# Reading a nanobody interface on an insect retinoic acid-binding protein homologue

A single loop arginine stood out among the methionines, prolines and other nonpolar residues that the starting nanobody touched. The target was a cellular retinoic acid-binding protein 2-like protein from Neoptera. All structures and binding effects described here were computed, and only experiments could confirm them.

Target sequence: MASLVGNYQHVKNENLDEYFKVIGVPYIPRKMMSMTSPRLEISKAEDDKWSIRIITMMRTVELTFKIGEEFEESMPAGVTLKNVASLEEDGSLVIKSEGPNNTKVTRKYDLQDDQIILTMTHEESGIAAKRYFQKIP

Starting nanobody: QVQLVESGGGLVQPRGSLRLSCAASGFLLRDFRTSWYRQAPGKEREMVSTISAGSGRTNYSDSVKGRFTISRDNAKNTVYLHMNSLKPEDTAVYYCNAEYYLISPWGQGTQVTVSS

Predicted starting complex, target first:
Amino acid sequence: MASLVGNYQHVKNENLDEYFKVIGVPYIPRKMMSMTSPRLEISKAEDDKWSIRIITMMRTVELTFKIGEEFEESMPAGVTLKNVASLEEDGSLVIKSEGPNNTKVTRKYDLQDDQIILTMTHEESGIAAKRYFQKIP
Amino acid sequence: QVQLVESGGGLVQPRGSLRLSCAASGFLLRDFRTSWYRQAPGKEREMVSTISAGSGRTNYSDSVKGRFTISRDNAKNTVYLHMNSLKPEDTAVYYCNAEYYLISPWGQGTQVTVSS
């Protein structure tokens, strides 16, 4: 069974600007982030600790977590997300996040053949975006 | 075109003062956390001071607390570093960095030299 663990290069986006808009990203950062083409590194240690690294020329953002255990994620403007990750029966990784004012978003990492499709959904509006990543050596 | 441009560096005597400027074009610094870093020859780049997006909360490294002040002028889209009581140890290239999640543009740097 194929594993999410690996290195991936961003290929394309779908609806990313609308997603950023609905979650409150200001206009200029929204346009700048839509132009990024990150590398994605997913790893899993022997103690079942997961790591997702999102790497650009400018910086790396890293999430570390165990399935089922709440972890915090610092976002711009002092916002903190409370996250819980789960594995679905189809092998996809889902991170459910809660921010201020009961804001809820979901990030789903699906592996199809040699691509990861990251779907980001703003739960209240149903607005979703996708980022596509191609596996690299 | 997104750009940060530092200015105000130069040669200064010990215990002197300088004001560095970091001017942004193509984006608004109020949306970004802005930091000053410095790098002396042969040393690792180190954080000097930071100012938060929006509220403008400030932080300083221990080596500069009480001597340096960071501020932001939103109307001029510029962040400043007011440096007082300068020491030879403050000699470095000073860099401006703005950060929003995956976005972290850098300036090219401005030289500060404190001579005896």
């Amino acid at each position: 069974m194929a594993s999410l663990v690996g290195n991936y290069q961003h290929v394309k986006n779908e609806n990313l600007d609308e997603y950023f808009k609905v979650i409150g990203v200001p206009y200029i950062p929204r346009k700048m982030m839509s132009m990024t083409s990150p590398r994605l590194e997913i790893s899993k240690a022997e103690d079942d600790k997961w790591s997702i690294r999102i790497i650009t020329m400018m910086r790396t953002v890293e999430l570390t977590f165990k399935i089922g255990e709440e972890f915090e994620e610092s976002m711009p403007a002092g916002v903190t997300l409370k996250n819980v990750a789960s594995l679905e029966e189809d092998g996809s990784l889902v991170i459910k996040s809660e921010g201020p004012n009961n804001t809820k978003v979901t990030r789903k990492y699906d592996l199809q053949d040699d691509q990861i499709i990251l779907t980001m959904t703003h739960e209240e509006s149903g607005i979703a975006a996708k980022r596509y990543f191609q596996k690299i050596p | 075109q997104v750009q940060l441009v530092e200015s105000g560096g130069g040669l200064v005597q010990p215990r002197g003062s300088l004001r560095l400027s970091c001017a942004a074009s193509g984006f608004l610094l109020r949306d970004f956390r802005t930091s000053w870093y410095r790098q002396a020859p042969g040393k690792e780049r180190e954080m000097v001071s930071t100012i938060s997006a929006g509220s403008g909360r400030t932080n300083y490294s221990d080596s500069v607390k009480g001597r340096f002040t960071i501020s932001r002028d939103n109307a001029k889209n510029t962040v400043y570093l007011h440096m007082n009581s300068l020491k030879p140890e403050d000699t470095a290239v000073y860099y401006c960095n703005a950060e929003y999640y995956l976005i972290s543009p850098w300036g090219q740097g401005t030289q500060v030299t404190v001579s005896s």

Numbering is sequential along each chain, with no antibody scheme applied. Every mutation was made in the nanobody, and each variant was compared with the reference, the best design up to that point.

## Phe32→Tyr

Phe32, in CDR1, lay against the target's helical Pro29 and Met32. With tyrosine there, computed binding went down sharply. No reliable pose emerged, but a hydroxyl may have been costly to bury against these nonpolar residues.

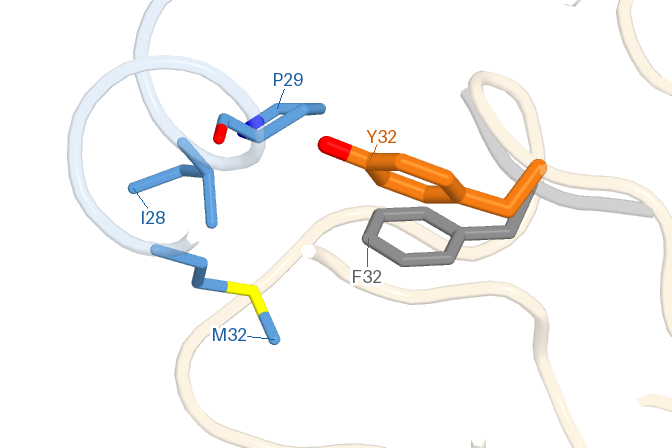
Phe32→Tyr is overlaid on the earlier pose near Ile28, Pro29 and Met32, with the old side chain gray, the new one orange and target residues blue. The close-ups each come from a single predicted structure, whose polar contacts are dashed; the description keeps to bonds found in a majority of the models.

## Ser104→Trp

Ser104, in CDR3, touched the target's Met58 and its loop arginine, Arg59. The tryptophan variant underperformed badly in silico. It could not be placed with confidence, perhaps because the indole needed more room than the loop allowed.

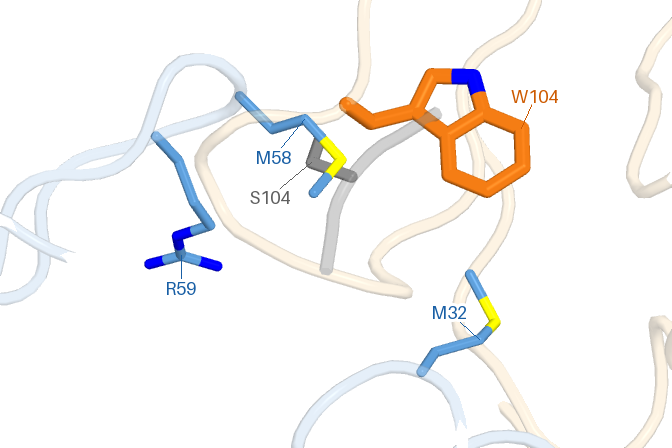
Ser104→Trp is overlaid on the earlier pose beside target Met32, Met58 and Arg59.

## Phe32→Leu

Leucine replaced the ring that met target Pro29 and Met32. Predicted binding was greatly reduced, and the pose was uncertain. Since tyrosine had also failed, the position seemed to need phenylalanine's particular flat, nonpolar shape.

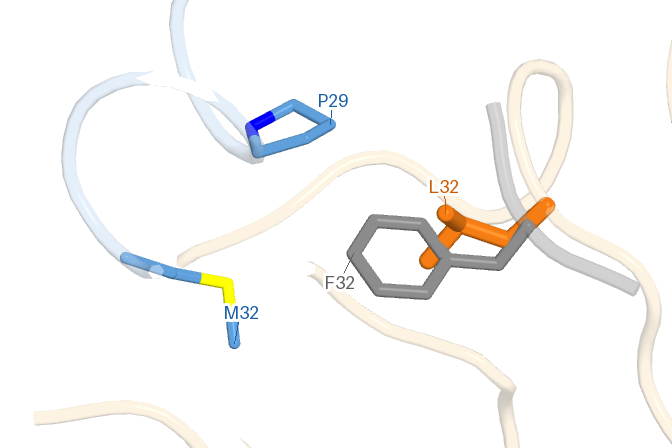
Phe32→Leu is overlaid on the earlier pose with target Pro29 and Met32.

## Ser104→Asp

The serine beside target Met58 and Arg59 became aspartate. This variant was expected to be a much weaker binder. It gave no dependable structure, so a nearby arginine was apparently not enough to make an acid welcome.

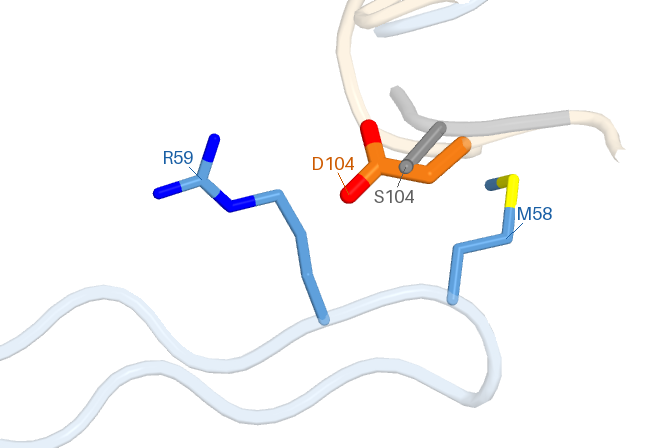
Ser104→Asp is overlaid on the earlier pose next to target Met58 and Arg59.

## Phe27→Ile/Tyr101→Trp

Phe27, in CDR1, rested on target Ile28. Tyr101, in CDR3, contacted target Met33, Val61, Met75 and Pro76 and made a backbone hydrogen bond to Arg59. The double variant outperformed the reference in silico and replaced it.

Ile27 now met target Met32, while Trp101 touched Met33, Ile54 and Val61 and kept the hydrogen bond. The nanobody's Ala53 gained target Ala77, although Leu102 lost its backbone hydrogen bond to target Thr56 and Ser104 left Met58. The indole may have filled the hydrophobic space better, but neither mutation was tested alone.

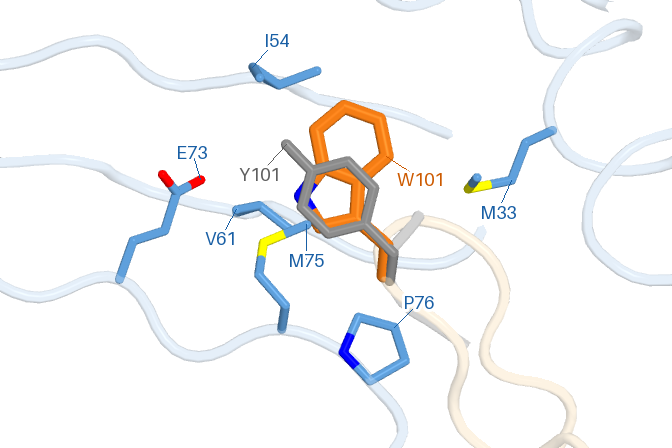
Tyr101→Trp is shown among target Met33, Ile54, Val61, Glu73, Met75 and Pro76.

## Asp31→Tyr

In the new reference, Asp31 of CDR1 sat against target Pro26 and Pro29. The modelled interaction got far weaker with tyrosine. Aromatic rings often stack well on proline, yet no credible pose formed, suggesting that this spot could not accommodate one.

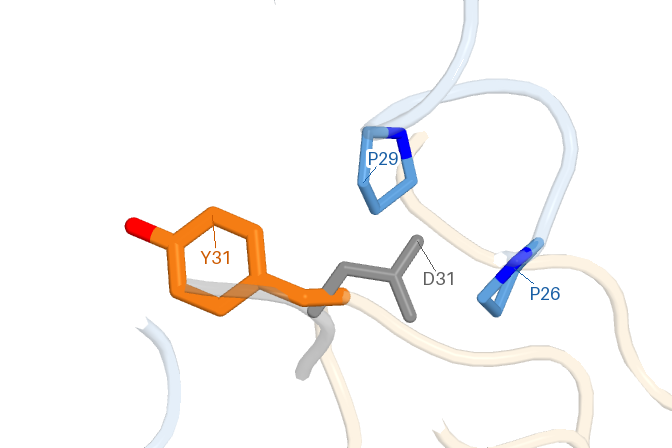
Asp31→Tyr is shown by target Pro26 and Pro29.

## Ile27→Tyr

Tyrosine replaced the isoleucine touching target Met32. Computed binding fell steeply. Without a trustworthy pose the cause was unclear, but phenylalanine had been tolerated in the starting design, so the hydroxyl was a likelier problem than the ring.

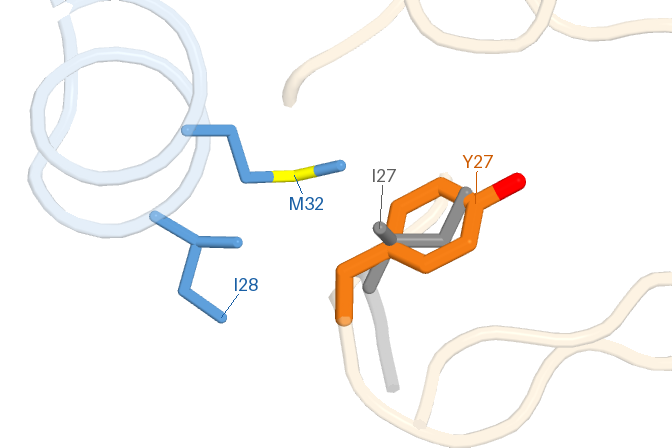
Ile27→Tyr is overlaid on the earlier pose near target Ile28 and Met32.

## Pro105→Phe

Pro105, in CDR3, only grazed target Met58. With phenylalanine, predicted binding was improved, and this variant became the reference.

The ring settled on target Met32, whose flexible thioether side chain suits aromatic partners. Elsewhere, the nanobody's Arg33 gained a hydrogen bond to the backbone of target Met75 and a contact with Pro76, and Ser52 reached target Ala77. Glu99 stopped packing against target Arg59 but kept their salt bridge. The added nonpolar contact probably helped, as might the removal of proline's backbone constraint.

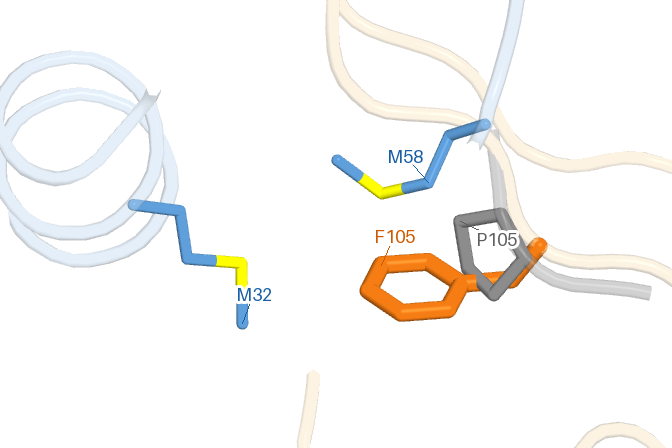
Pro105→Phe is shown with target Met32 and Met58.

## Glu99→Trp

Glu99, in CDR3, supplied the salt bridge to target Arg59. Its tryptophan replacement was expected to be a far weaker binder. The nanobody adopted a different pose, with Trp99 against target Phe20, Ile23, Val25 and Met33. Those hydrophobic contacts did not compensate, which suggested that the charge pair helped set the original orientation.

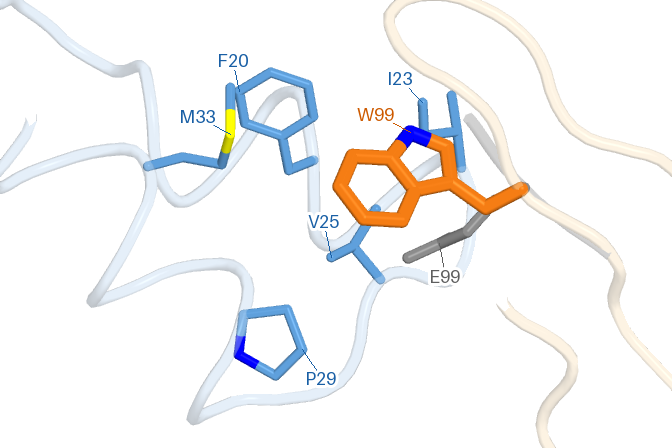
Glu99→Trp is shown with the old binder laid onto the new pose, near target Phe20, Ile23, Val25, Pro29 and Met33.

## Asp31→Leu

Leucine took the place of the aspartate on target Pro26 and Pro29. The variant underperformed by a wide margin in silico. Leu31 reached only Pro26, while the nanobody's Phe32 lost target Pro29 and Arg33 lost target Met75 and Pro76. As with tyrosine, a larger, less polar residue may have unseated CDR1.

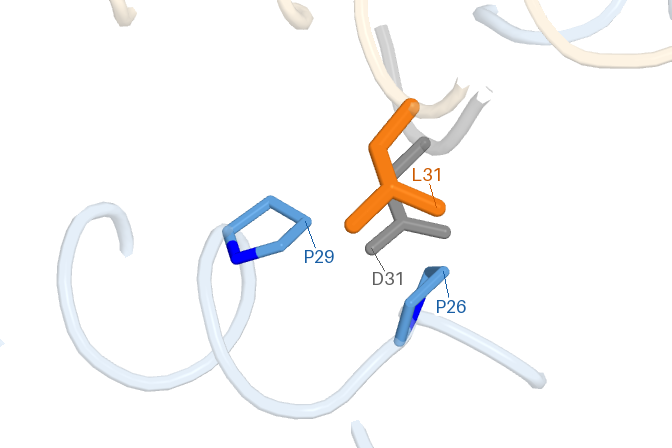
Asp31→Leu is shown beside target Pro26 and Pro29.

## Phe32→Asp

Phe32, by now touching only target Pro29, became aspartate. Predicted binding was severely reduced. No convincing pose was found, consistent with the earlier indications that this position needed its nonpolar ring.

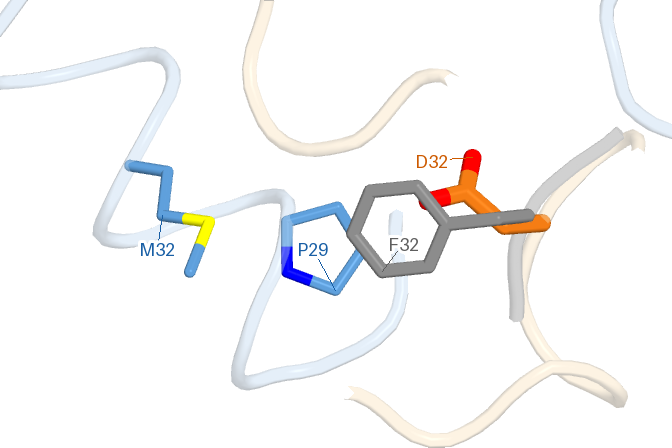
Phe32→Asp is overlaid on the earlier pose with target Pro29 and Met32.

## Asp31→Gly/Ser52→Asp

Asp31 contacted the target's Pro26 and Pro29, and Ser52, in CDR2, contacted its Ala77. With both mutated, the modelled interaction became much weaker.

Gly31 hardly reached Pro29, whereas Asp52 stayed on Ala77. The nanobody's Arg33 moved away from target Arg59 and Pro76, and Ala53 lost a backbone hydrogen bond with Pro76. Glycine may have loosened CDR1, though this variant alone could not separate the two effects.

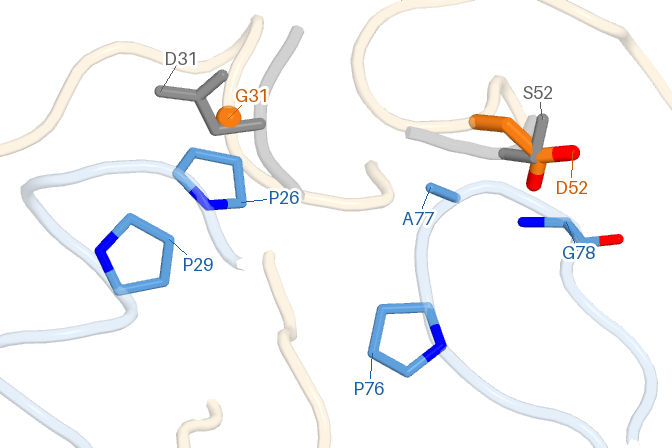
Asp31→Gly/Ser52→Asp is shown with target Pro26, Pro29, Pro76, Ala77 and Gly78.

## Ser104→Phe

In the current reference, Ser104 again touched both target Met58 and Arg59. Computed binding went down with phenylalanine. The ring kept both contacts, but the nanobody's Leu102 lost its hydrogen bond to target Thr56, present in this reference, and Arg33 drew away from target Arg59. All three replacements for serine were larger, so limited space was a plausible common cause.

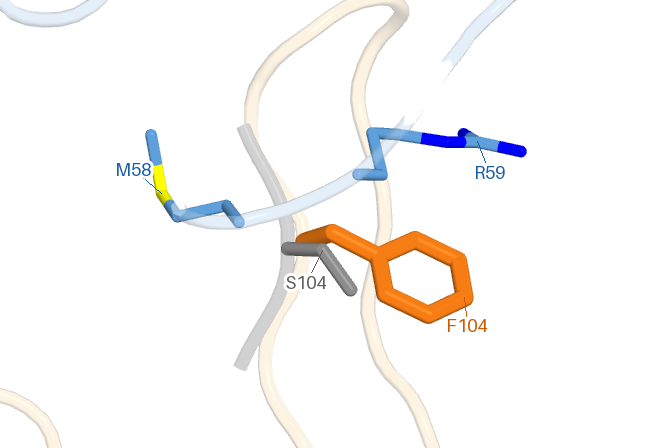
Ser104→Phe is shown against target Met58 and Arg59.

## Ser52→Asp

The serine on target Ala77 was mutated alone. Predicted binding was essentially unchanged, and the reference was kept.

Asp52 shifted to target Gly78. The nanobody's Arg33 lost its contacts with target Met75 and Pro76 but also escaped the like charge of Arg59, changes that may have offset each other. This implicated Gly31, alone or in combination, in the earlier double variant's decline.

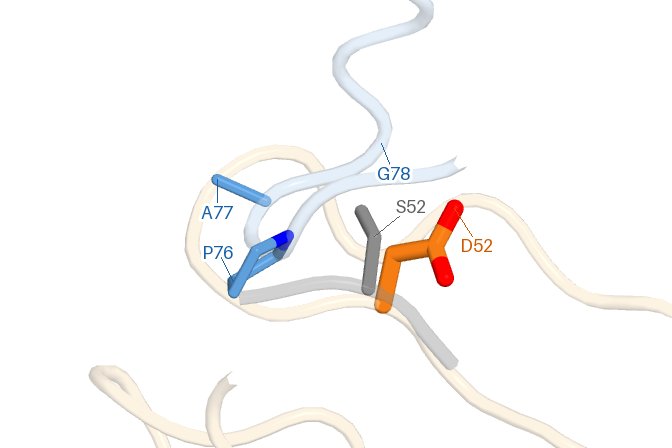
Ser52→Asp is shown near target Pro76, Ala77 and Gly78.

## Asp31→Leu/Phe105→Met

Asp31 lay on the target's two prolines, Pro26 and Pro29, and Phe105 on its Met32. The double variant strongly underperformed in silico. Met105 retained Met32, but Leu31 again held only Pro26, and the nanobody's Arg33 and Ser52 lost their contacts with target residues 75 to 77. Leu31 had been very damaging alone, so methionine's own effect remained unknown.

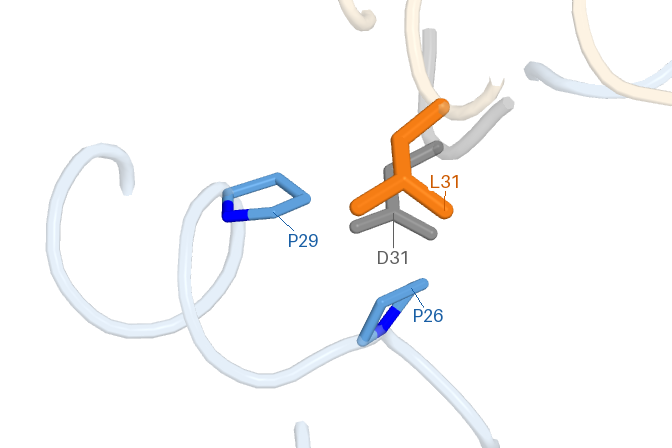
Asp31→Leu is shown with target Pro26 and Pro29.

## Ile27→Leu/Asp31→Ser

Ile27 by now only brushed target Ile28 and Met32, while Asp31 contacted target Pro26 and Pro29. The modelled interaction got far weaker when both were changed.

Both new residues kept their predecessors' contacts, and the nanobody's Leu28 and Phe105 gained target Ile28 and Met58, respectively. Hydrogen bonds from Arg33 and Ala53 to the backbone of target Met75 and Pro76 disappeared, as did Arg33's packing on Pro76. These shifts did not clearly explain so large a drop, and neither mutation was isolated.

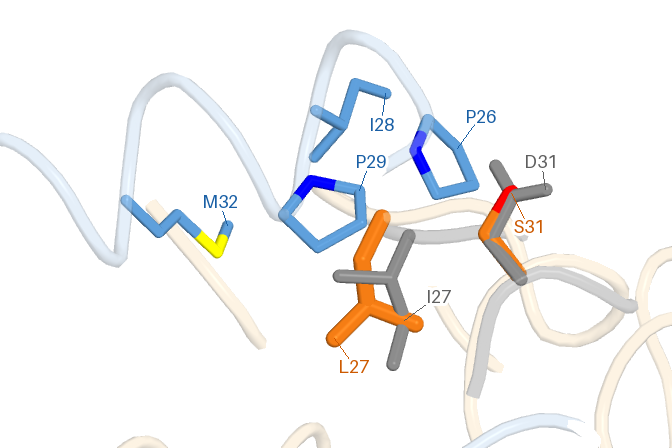
Ile27→Leu/Asp31→Ser is shown with target Pro26, Ile28, Pro29 and Met32.

## The resulting design

The best design carried Phe27→Ile/Tyr101→Trp/Pro105→Phe. It had a confidently modelled interface and was expected to be a much stronger binder than the starting nanobody.

Final sequence: QVQLVESGGGLVQPRGSLRLSCAASGILLRDFRTSWYRQAPGKEREMVSTISAGSGRTNYSDSVKGRFTISRDNAKNTVYLHMNSLKPEDTAVYYCNAEYWLISFWGQGTQVTVSS

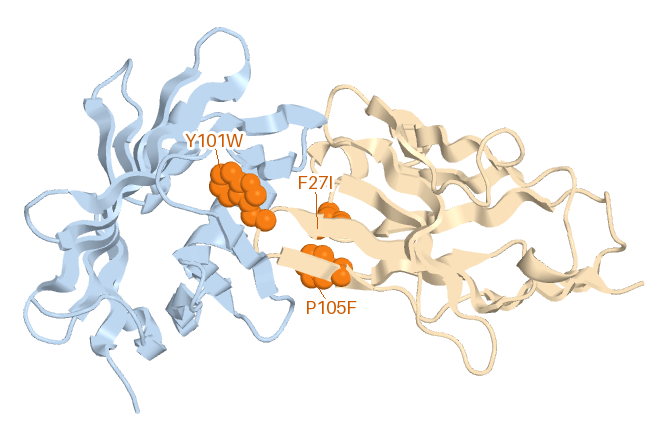
The whole final complex is shown with the target pale blue, the nanobody pale orange and the mutated side chains as orange spheres.

## What this target wants from a binder

The predictions favored a hydrophobic CDR3 spanning the target's helices and strands. In the final model, Tyr100 covered target Val25, Pro26, Pro29 and Pro76, and Trp101 met Phe20, Ile23, Met33, Met75 and Pro76. Leu102 reached target Ile54, Thr56 and Val61, among others, while Ile103 and Phe105 shared Met32. Of these positions, only 105 was improved in isolation, by an aromatic ring. Tryptophan at 101 was favored together with isoleucine at 27.

Around this core, the models preferred glutamate at 99 to pair with target Arg59, a small neutral serine at 104, and phenylalanine at 32 against target Pro29. They also favored keeping Asp31, since every variant that altered it fared far worse, even though it had no salt bridge with the target. Position 52 accepted serine or aspartate.

The predictions argued against tyrosine at 27 or 32, leucine or aspartate at 32, bulk or negative charge at 104, and trading the salt bridge at 99 for more hydrophobic surface.